The starting design is a nanobody of 122 residues, modelled against an intradiol ring-cleavage dioxygenase domain-containing protein from Thiothrix. The target sequence may represent a single domain of that protein.

Target: MLAFVQSAVDIWHCDANGVYSDVEDSSFNTVGKKFLRGYQVTDAEGKVTFTTIYPGWYPGRTVHIHVKVRVDTADGKAQEFTSQLYFDDAFTDEVYKLAPYNSREQSFLIKNRMICSF

Starting nanobody: EVQLQASGGGFVQPGGSLRLSCAASGATSNVLGMGWFRQAPGKEREFVSAIEVRGIERHYYADSVKGRFTISRDNSKNTVYLQMNSLRAEDTATYYCAWEKPSGGGGVRNYWGQGTQVTVSS

The predicted pose of the binder on its target:
């Protein structure tokens, strides 16, 4: 019987104000803070479950969650795959009408329906 | 309503620097954001950098330019700048500035400049 290959699944995303933890840039320094970053190991069905908040917006990107999948393969090499999860534009529009997501006036917000033609 | 004039492009060797300017005239008050986009031939226009103006001013950069480009503004001149350092061949594009203002009824309206060419070649 072949055993299931367990994977570690990391996610991270910004808070409701578009701010990431553990970053330094010209506007914010959150180095050493770890909010909204975490991982889970897949269960026997290959599933992970996270409890988190809806990500906020920031200029130049459509709303997303970063995801990384890490696996140690039988040949001893670590493998990883990085991608992003996206949300339905109509649902995002409704969420962003609510506090705290409406605390800033939107600026250069990119939606999924605009990605192919900027 | 708002007219934008981008300038400061040119020809530069890899590793060089350029400073782009975008002067706004007309109805320049009530601004949500100011930014830079670029378009290389045969490619889609892509985000480079922006200033989120309302509230606490915030600056944003595409991953491809972080640490090399710096956005700034001078409100007394209604001008936004892009300081581009450590330029690479991949930065070759027409650079467009953009201003974003509220449009009546709760939406937004973008105003675009005509663009300025940046060419990075050895």
């Amino acid at each position: 019987m072949l055993a299931f290959v367990q994977s570690a699944v990391d996610i991270w995303h910004c808070d409701a104000n578009g701010v990431y933890s553990d970053v330094e840039d010209s506007s914010f320094n959150t180095v050493g803070k770890k909010f909204l970053r975490g991982y889970q190991v897949t269960d026997a069905e290959g599933k992970v479950t996270f409890t988190t908040i809806y990500p906020g917006w920031y200029p130049g990107r459509t709303v997303h969650i970063h995801v990384k999948v890490r696996v140690d393969t039988a040949d001893g090499k670590a493998q990883e795959f990085t991608s992003q999860l996206y949300f339905d534009d109509a649902f995002t529009d409704e969420v962003y009408k609510l506090a705290p997501y409406n605390s800033r006036e939107q600026s250069f917000l990119i939606k999924n329906r605009m990605i192919c033609s900027f | 309503e708002v007219q934008l004039q981008a300038s400061g492009g040119g020809f530069v060797q890899p590793g060089g620097s350029l400073r782009l300017s975008c002067a706004a005239s007309g109805a320049t008050s009530n601004v949500l954001g100011m930014g830079w986009f670029r378009q290389a031939p045969g490619k889609e226009r892509e985000f480079v950098s922006a200033i989120e103006v309302r509230g606490i001013e915030r600056h944003y950069y595409a991953d491809s330019v972080k640490g090399r480009f710096t956005i700034s503004r001078d409100n007394s001149k209604n001008t936004v700048y892009l300081q581009m350092n450590s330029l690479r061949a991949e930065d070759t594009a027409t650079y467009y500035c953009a201003w974003e203002k509220p449009s009546g009824g709760g939406g937004v309206r973008n105003y675009w400049g005509q663009g300025t060419q940046v060419t990075v070649s050895s």

Residues are numbered sequentially along each chain, without an antibody numbering scheme. Every structure and outcome described here is computed, and none has been measured.

The nanobody sits mainly against target loops. Its Phe37, Ala50, Ala98 and Glu100 gather around the target's Phe108. In CDR2, Glu52 and Arg54 form salt bridges with the target's Arg104 and Glu105, respectively, while Arg58 reaches the target's Asn17 and Phe28. The framework residues Phe47 and Tyr60 cover the target's stretch from Tyr58 to Gly60. Each step edits the incumbent, the best design so far, and is judged against it.

The first step, Glu100Tyr in CDR3, is predicted to destabilize the complex severely. The glutamate lies against the target's Ser107 and Phe108, hydrogen-bonding to the serine and to the phenylalanine's backbone. With tyrosine, no reliable binding arrangement emerges. An aromatic ring might seem a natural partner for Phe108, but it probably cannot reproduce the carboxylate's polar interactions in the same space.

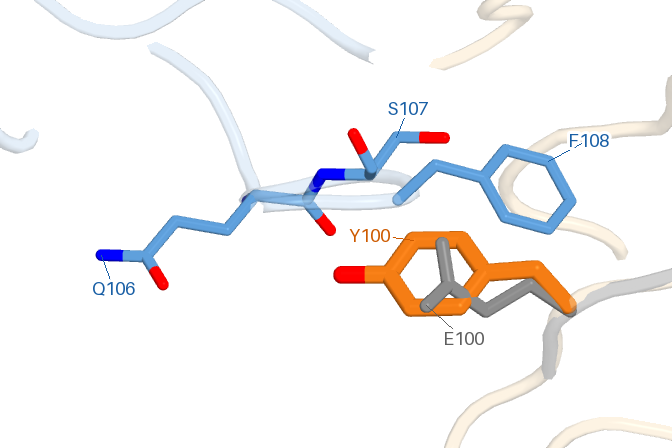
Glu100Tyr, laid onto the earlier design's pose near target Gln106, Ser107 and Phe108, with the old side chain gray, the new one orange and target residues blue. These views use one predicted model apiece and draw its polar contacts as dashes; some don't hold up in repeat predictions, and the text doesn't count them.

With Arg54Ile in CDR2, predicted binding is greatly reduced. Arginine pairs with the target's Glu105, whereas the isoleucine variant cannot be placed on the target with confidence. A short, branched hydrocarbon offers an acidic neighbor neither charge nor hydrogen bonds, which may explain the loss.

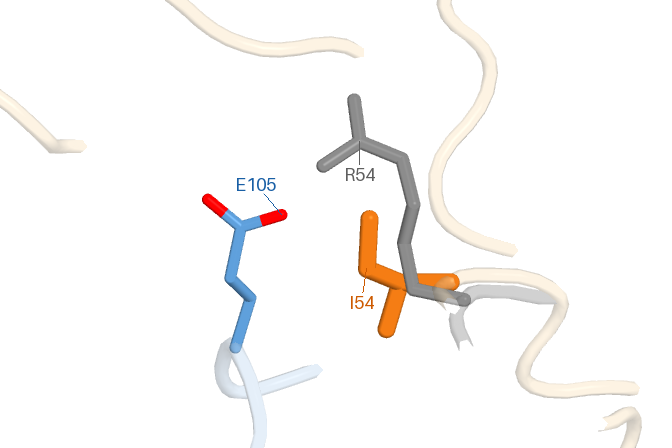
Arg54Ile beside target Glu105, with the variant laid onto the earlier design's pose.

Leu32Asn, in CDR1, is expected to enhance affinity. Leucine rests against the target's Glu105; asparagine instead hydrogen-bonds to the backbone of the target's Gln106. A small amide plausibly suits this polar edge better than a hydrophobic group does.

Other contacts shift too. The nanobody's Arg54 now leans on Glu105 without a salt bridge, its Phe37 leaves the target's Phe118, and its Glu100 loses the hydrogen bond to the target's Ser107. Despite these losses, the variant becomes the incumbent.

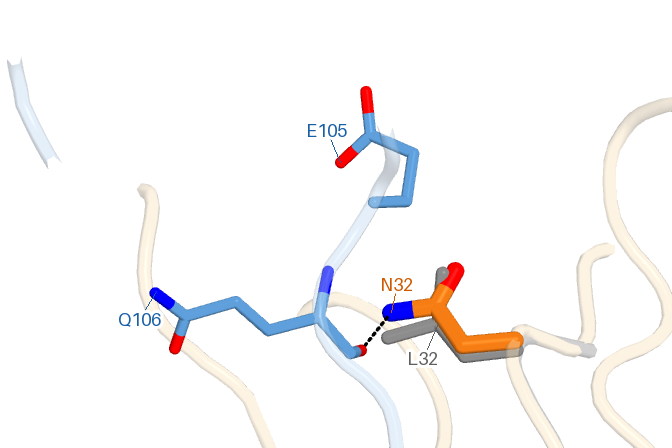
Leu32Asn with target Glu105 and Gln106.

The next edit, Arg54His, scores below the incumbent. Arginine contacts the target's Glu105, and histidine touches both that residue and the target's Arg104. The wider contact brings no predicted benefit, perhaps because the shorter, mostly neutral histidine complements the acid less well.

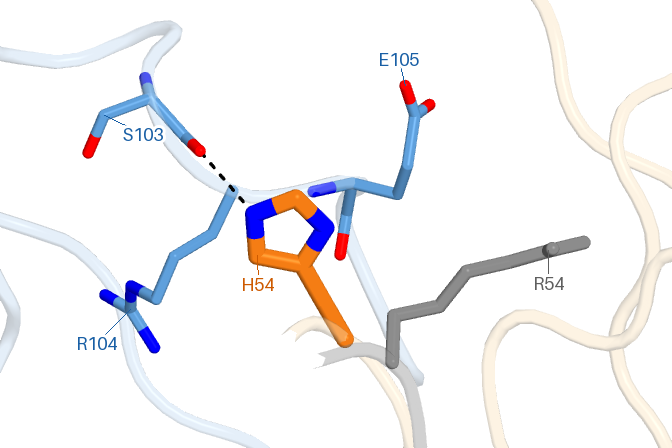
Arg54His alongside target Ser103, Arg104 and Glu105.

Ala98Leu, in CDR3, is expected to reduce affinity sharply. The alanine's methyl group sits against the target's Phe108, and with leucine the prediction finds no convincing complex. Both residues are hydrophobic, so size is the likely problem: the larger one may occupy room that the target's ring needs.

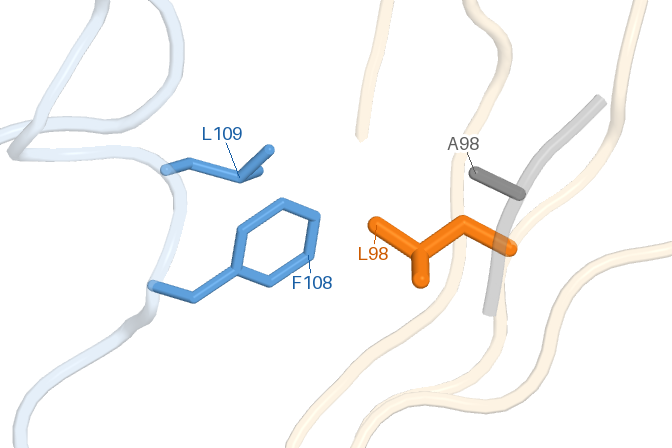
Ala98Leu near target Phe108 and Leu109.

Predicted binding also falls steeply with Glu52Trp in CDR2. The glutamate touches the target's Trp57 and forms a salt bridge with its Arg104, while the tryptophan variant has no dependable placement. The edit removes a complementary charge and adds a bulky ring, and either change could be responsible.

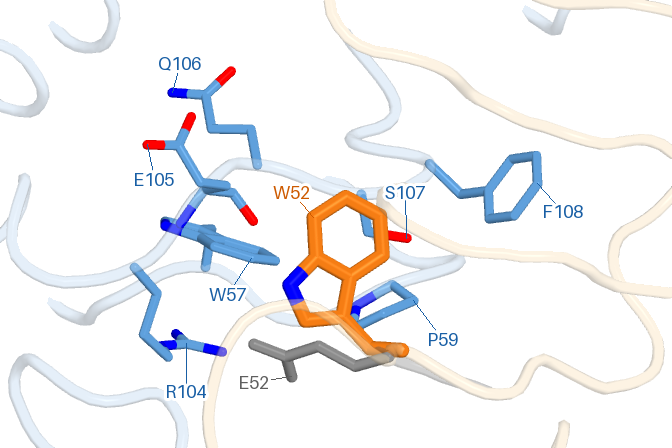
Arranged on the earlier design's pose, Glu52Trp is shown with target Trp57, Pro59 and Arg104 through Phe108.

Arg54Lys is predicted to stabilize the complex. Lysine lies against the target's Glu105 just as arginine does, so the contacts do not explain the gain. Together with the isoleucine and histidine results, it suggests that the position favors a long, flexible, positively charged side chain. Lys54 joins Asn32 in the incumbent.

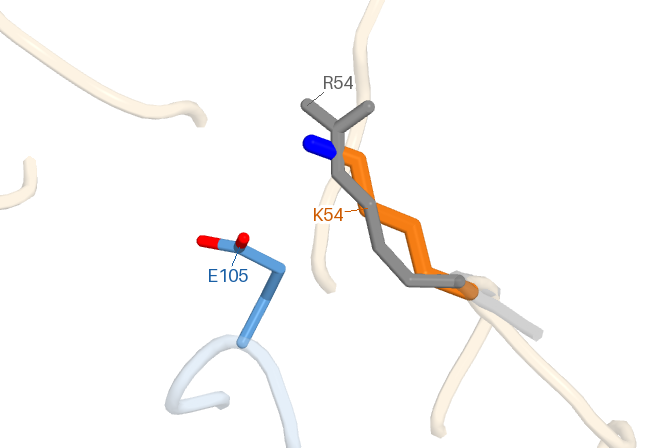
Arg54Lys next to target Glu105.

Met34Leu, in CDR1, leaves predicted binding essentially unchanged. Methionine only grazes the target's Phe108, and leucine does the same. Exchanging hydrophobic residues of similar size appears to matter little at so marginal a contact, and the incumbent keeps Met34.

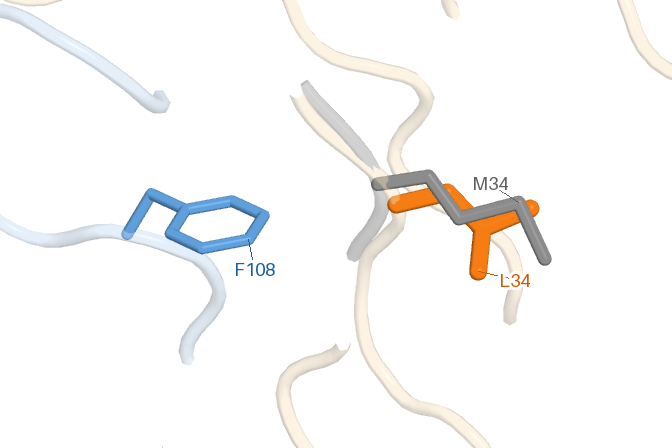
Met34Leu and target Phe108.

Predicted binding is improved by Asn110Ser in CDR3. Asparagine makes only a glancing contact with the target's Phe108, and serine has no consistent contact with the target. Elsewhere, the nanobody's Lys54 gains a salt bridge to the target's Glu105. The benefit may therefore be indirect, with the smaller residue letting the partners settle a little differently. Ser110 is carried forward with Asn32 and Lys54.

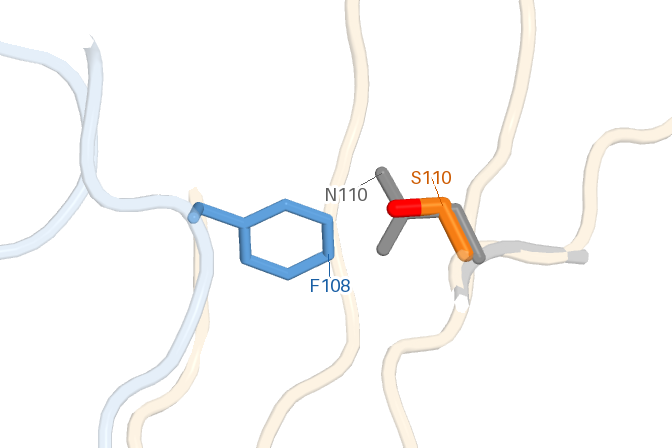
Asn110Ser near target Phe108.

Ile56Val, in CDR2, scores about level with the incumbent. Isoleucine brushes the target's Ser27, and the shorter valine makes no persistent target contact. That light touch seems to contribute little. The edit is not retained.

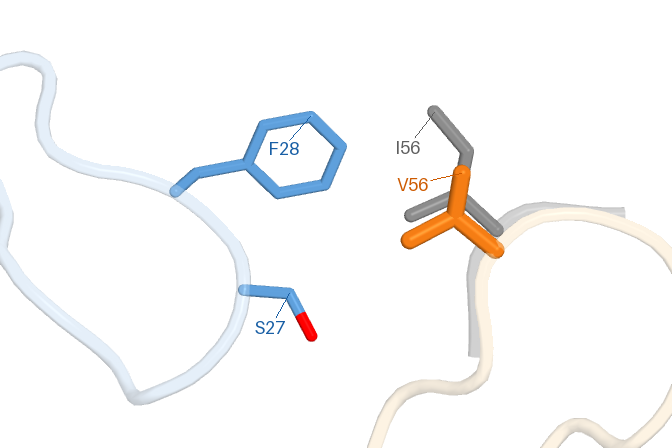
Ile56Val with target Ser27 and Phe28.

Arg58Asn, also in CDR2, is predicted to destabilize the complex greatly. The arginine hydrogen-bonds to the backbone of the target's Asn17 and lies against its Phe28, although it also comes close to the like charge of the target's Arg104. Asparagine would remove that repulsion, yet the variant yields no trustworthy pose. It can donate hydrogen bonds but is probably too short to take over the arginine's contacts.

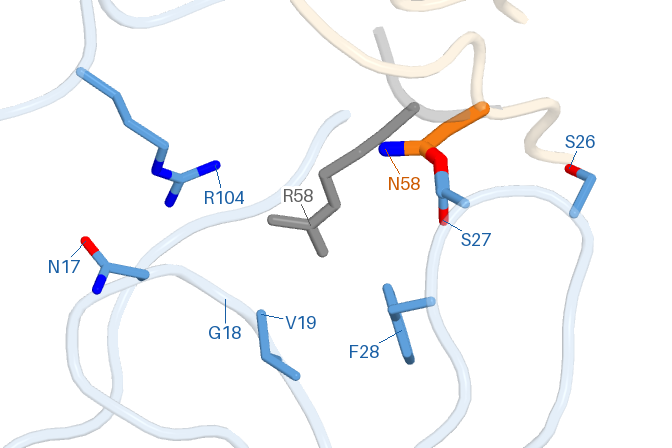
Arg58Asn among target Asn17, Gly18, Val19, Ser26, Ser27, Phe28 and Arg104.

The Glu100His variant scores far below the incumbent. Like glutamate, histidine contacts the target's Ser107 and Phe108 and hydrogen-bonds to the Phe108 backbone, so the contacts alone do not account for the drop. Since tyrosine also fares badly here, the position may need a negative charge, a flexible side chain without a ring, or both.

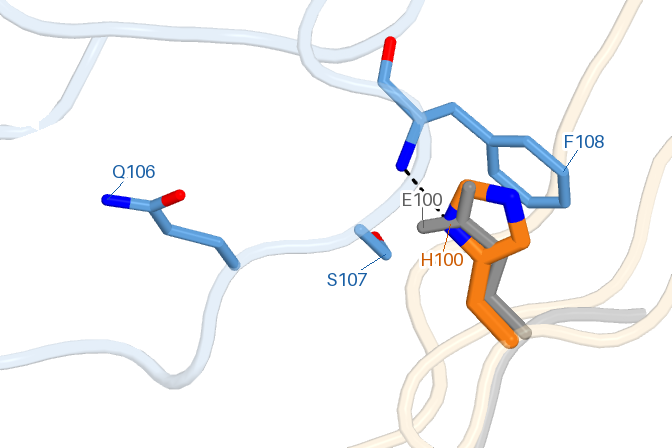
Glu100His beside target Gln106, Ser107 and Phe108.

Glu52Thr is expected to reduce affinity by a wide margin. The salt bridge to the target's Arg104 disappears, and threonine only skims the target's Pro59 and Ser107. A small replacement and a large one have now both fared badly, which points to the lost charge pair as a shared cause.

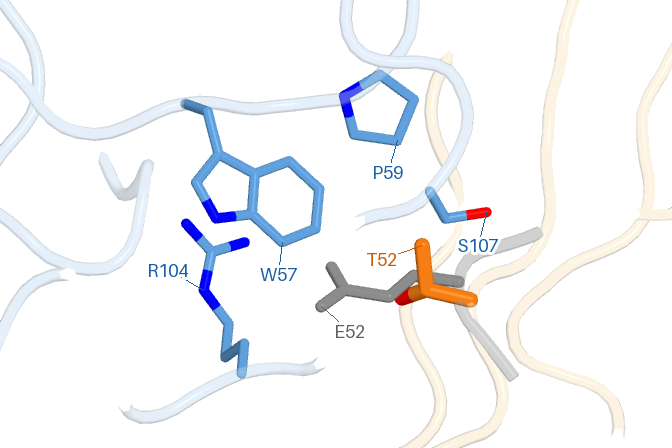
Glu52Thr with target Trp57, Pro59, Arg104 and Ser107.

For Gly35Lys, in CDR1, predicted binding is much reduced. Glycine lies just within reach of the target's Phe108, and the lysine variant settles into no credible complex. Adding a long, charged side chain where there was none probably crowds the aromatic ring, and it may also disturb the nanobody's own packing.

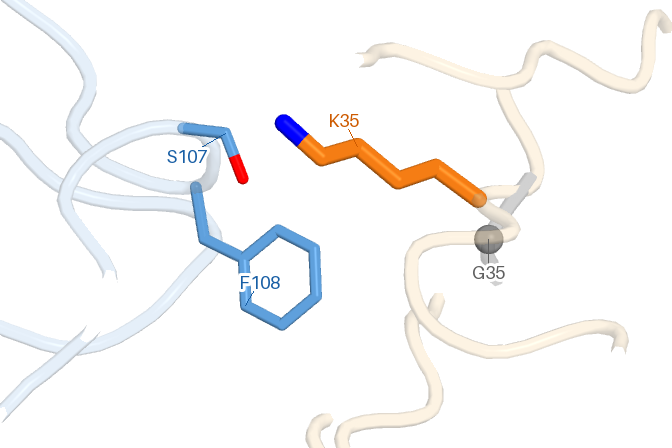
Gly35Lys near target Ser107 and Phe108.

Arg58Trp is predicted to weaken the complex drastically. Arginine's hydrogen bond to the target's Asn17 backbone and its contact with the target's Phe28 give way to an uncertain pose. Tryptophan offers a broad surface, but its rigid ring is unlikely to follow the same path. As with asparagine, the inference is that arginine's reach and hydrogen-bonding tip outweigh the nearby like charge.

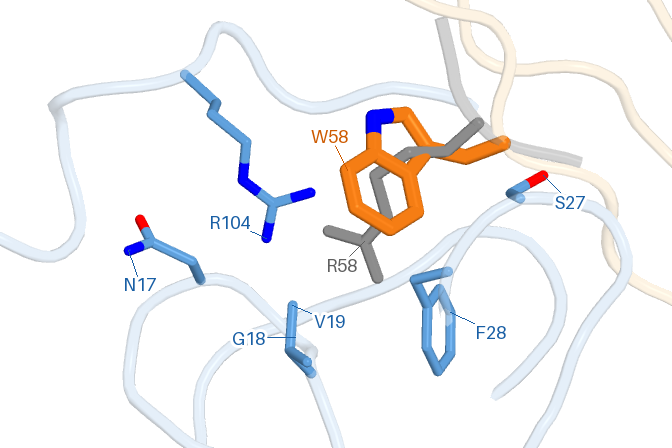
Arg58Trp among target Asn17, Gly18, Val19, Ser27, Phe28 and Arg104.

Ala50Met, in CDR2, scores well below the incumbent, a large loss. Alanine sits against the target's Phe108, whereas methionine leaves the nanobody without a well-defined position on the target. The result echoes Ala98Leu: even a flexible hydrophobic side chain appears too large for the space beside this ring.

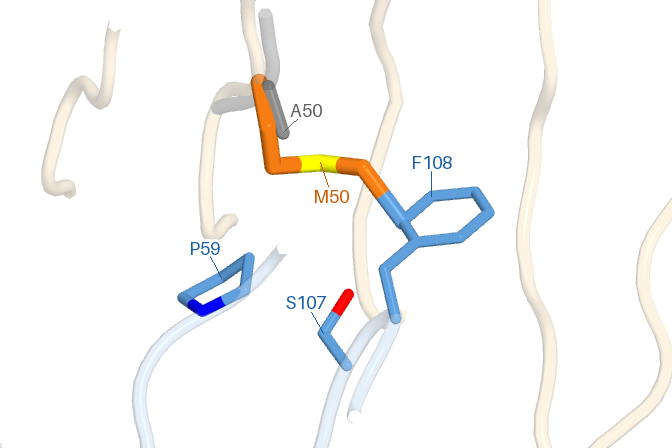
Ala50Met with target Pro59, Ser107 and Phe108.

The best design overall is Leu32Asn+Arg54Lys+Asn110Ser. It scores far above the starting nanobody, although confidence in its predicted interface is only moderate.

Final nanobody: EVQLQASGGGFVQPGGSLRLSCAASGATSNVNGMGWFRQAPGKEREFVSAIEVKGIERHYYADSVKGRFTISRDNSKNTVYLQMNSLRAEDTATYYCAWEKPSGGGGVRSYWGQGTQVTVSS

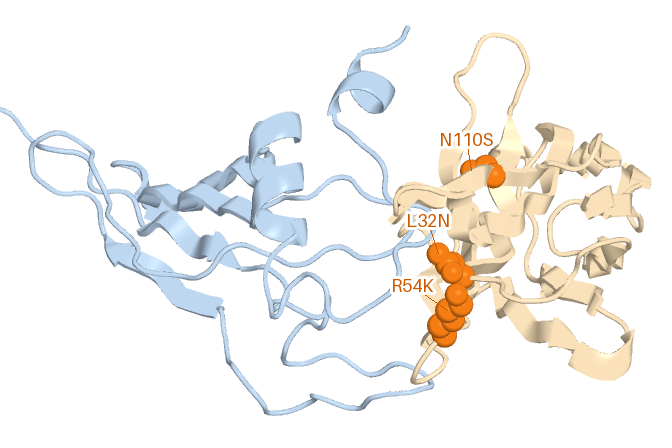
The whole final complex, with the target pale blue, the nanobody pale orange and the side chains that differ from the start as orange spheres.

Against this target, the predictions favor leaving room for its Phe108. The nanobody's Phe37 supplies an aromatic neighbor, while Ala50, Ala98 and Gly35 appear to need their small size. Glutamate is preferred at nanobody position 100, where it contacts the target's Ser107 and Phe108 and hydrogen-bonds to the backbone.

Along the target's polar loop, the predictions favor matched charges and a small polar group: Glu52 opposite the target's Arg104, Lys54 opposite its Glu105, and Asn32 at the backbone of its Gln106. Arginine is preferred at nanobody position 58, spanning the target's Asn17 and Phe28. The nanobody's Phe47 and Tyr60 cover the target's Tyr58 to Gly60, and its Glu57 makes a backbone hydrogen bond to the target's Ser27, but no step tests these positions.

At the margins, nanobody positions 34 and 56 tolerate the conservative edits tried, and serine is favored over asparagine at 110. The changes to avoid, on these predictions, are added bulk at nanobody positions 35, 50 and 98, and neutral replacements for the charged side chains at 52, 54, 58 and 100.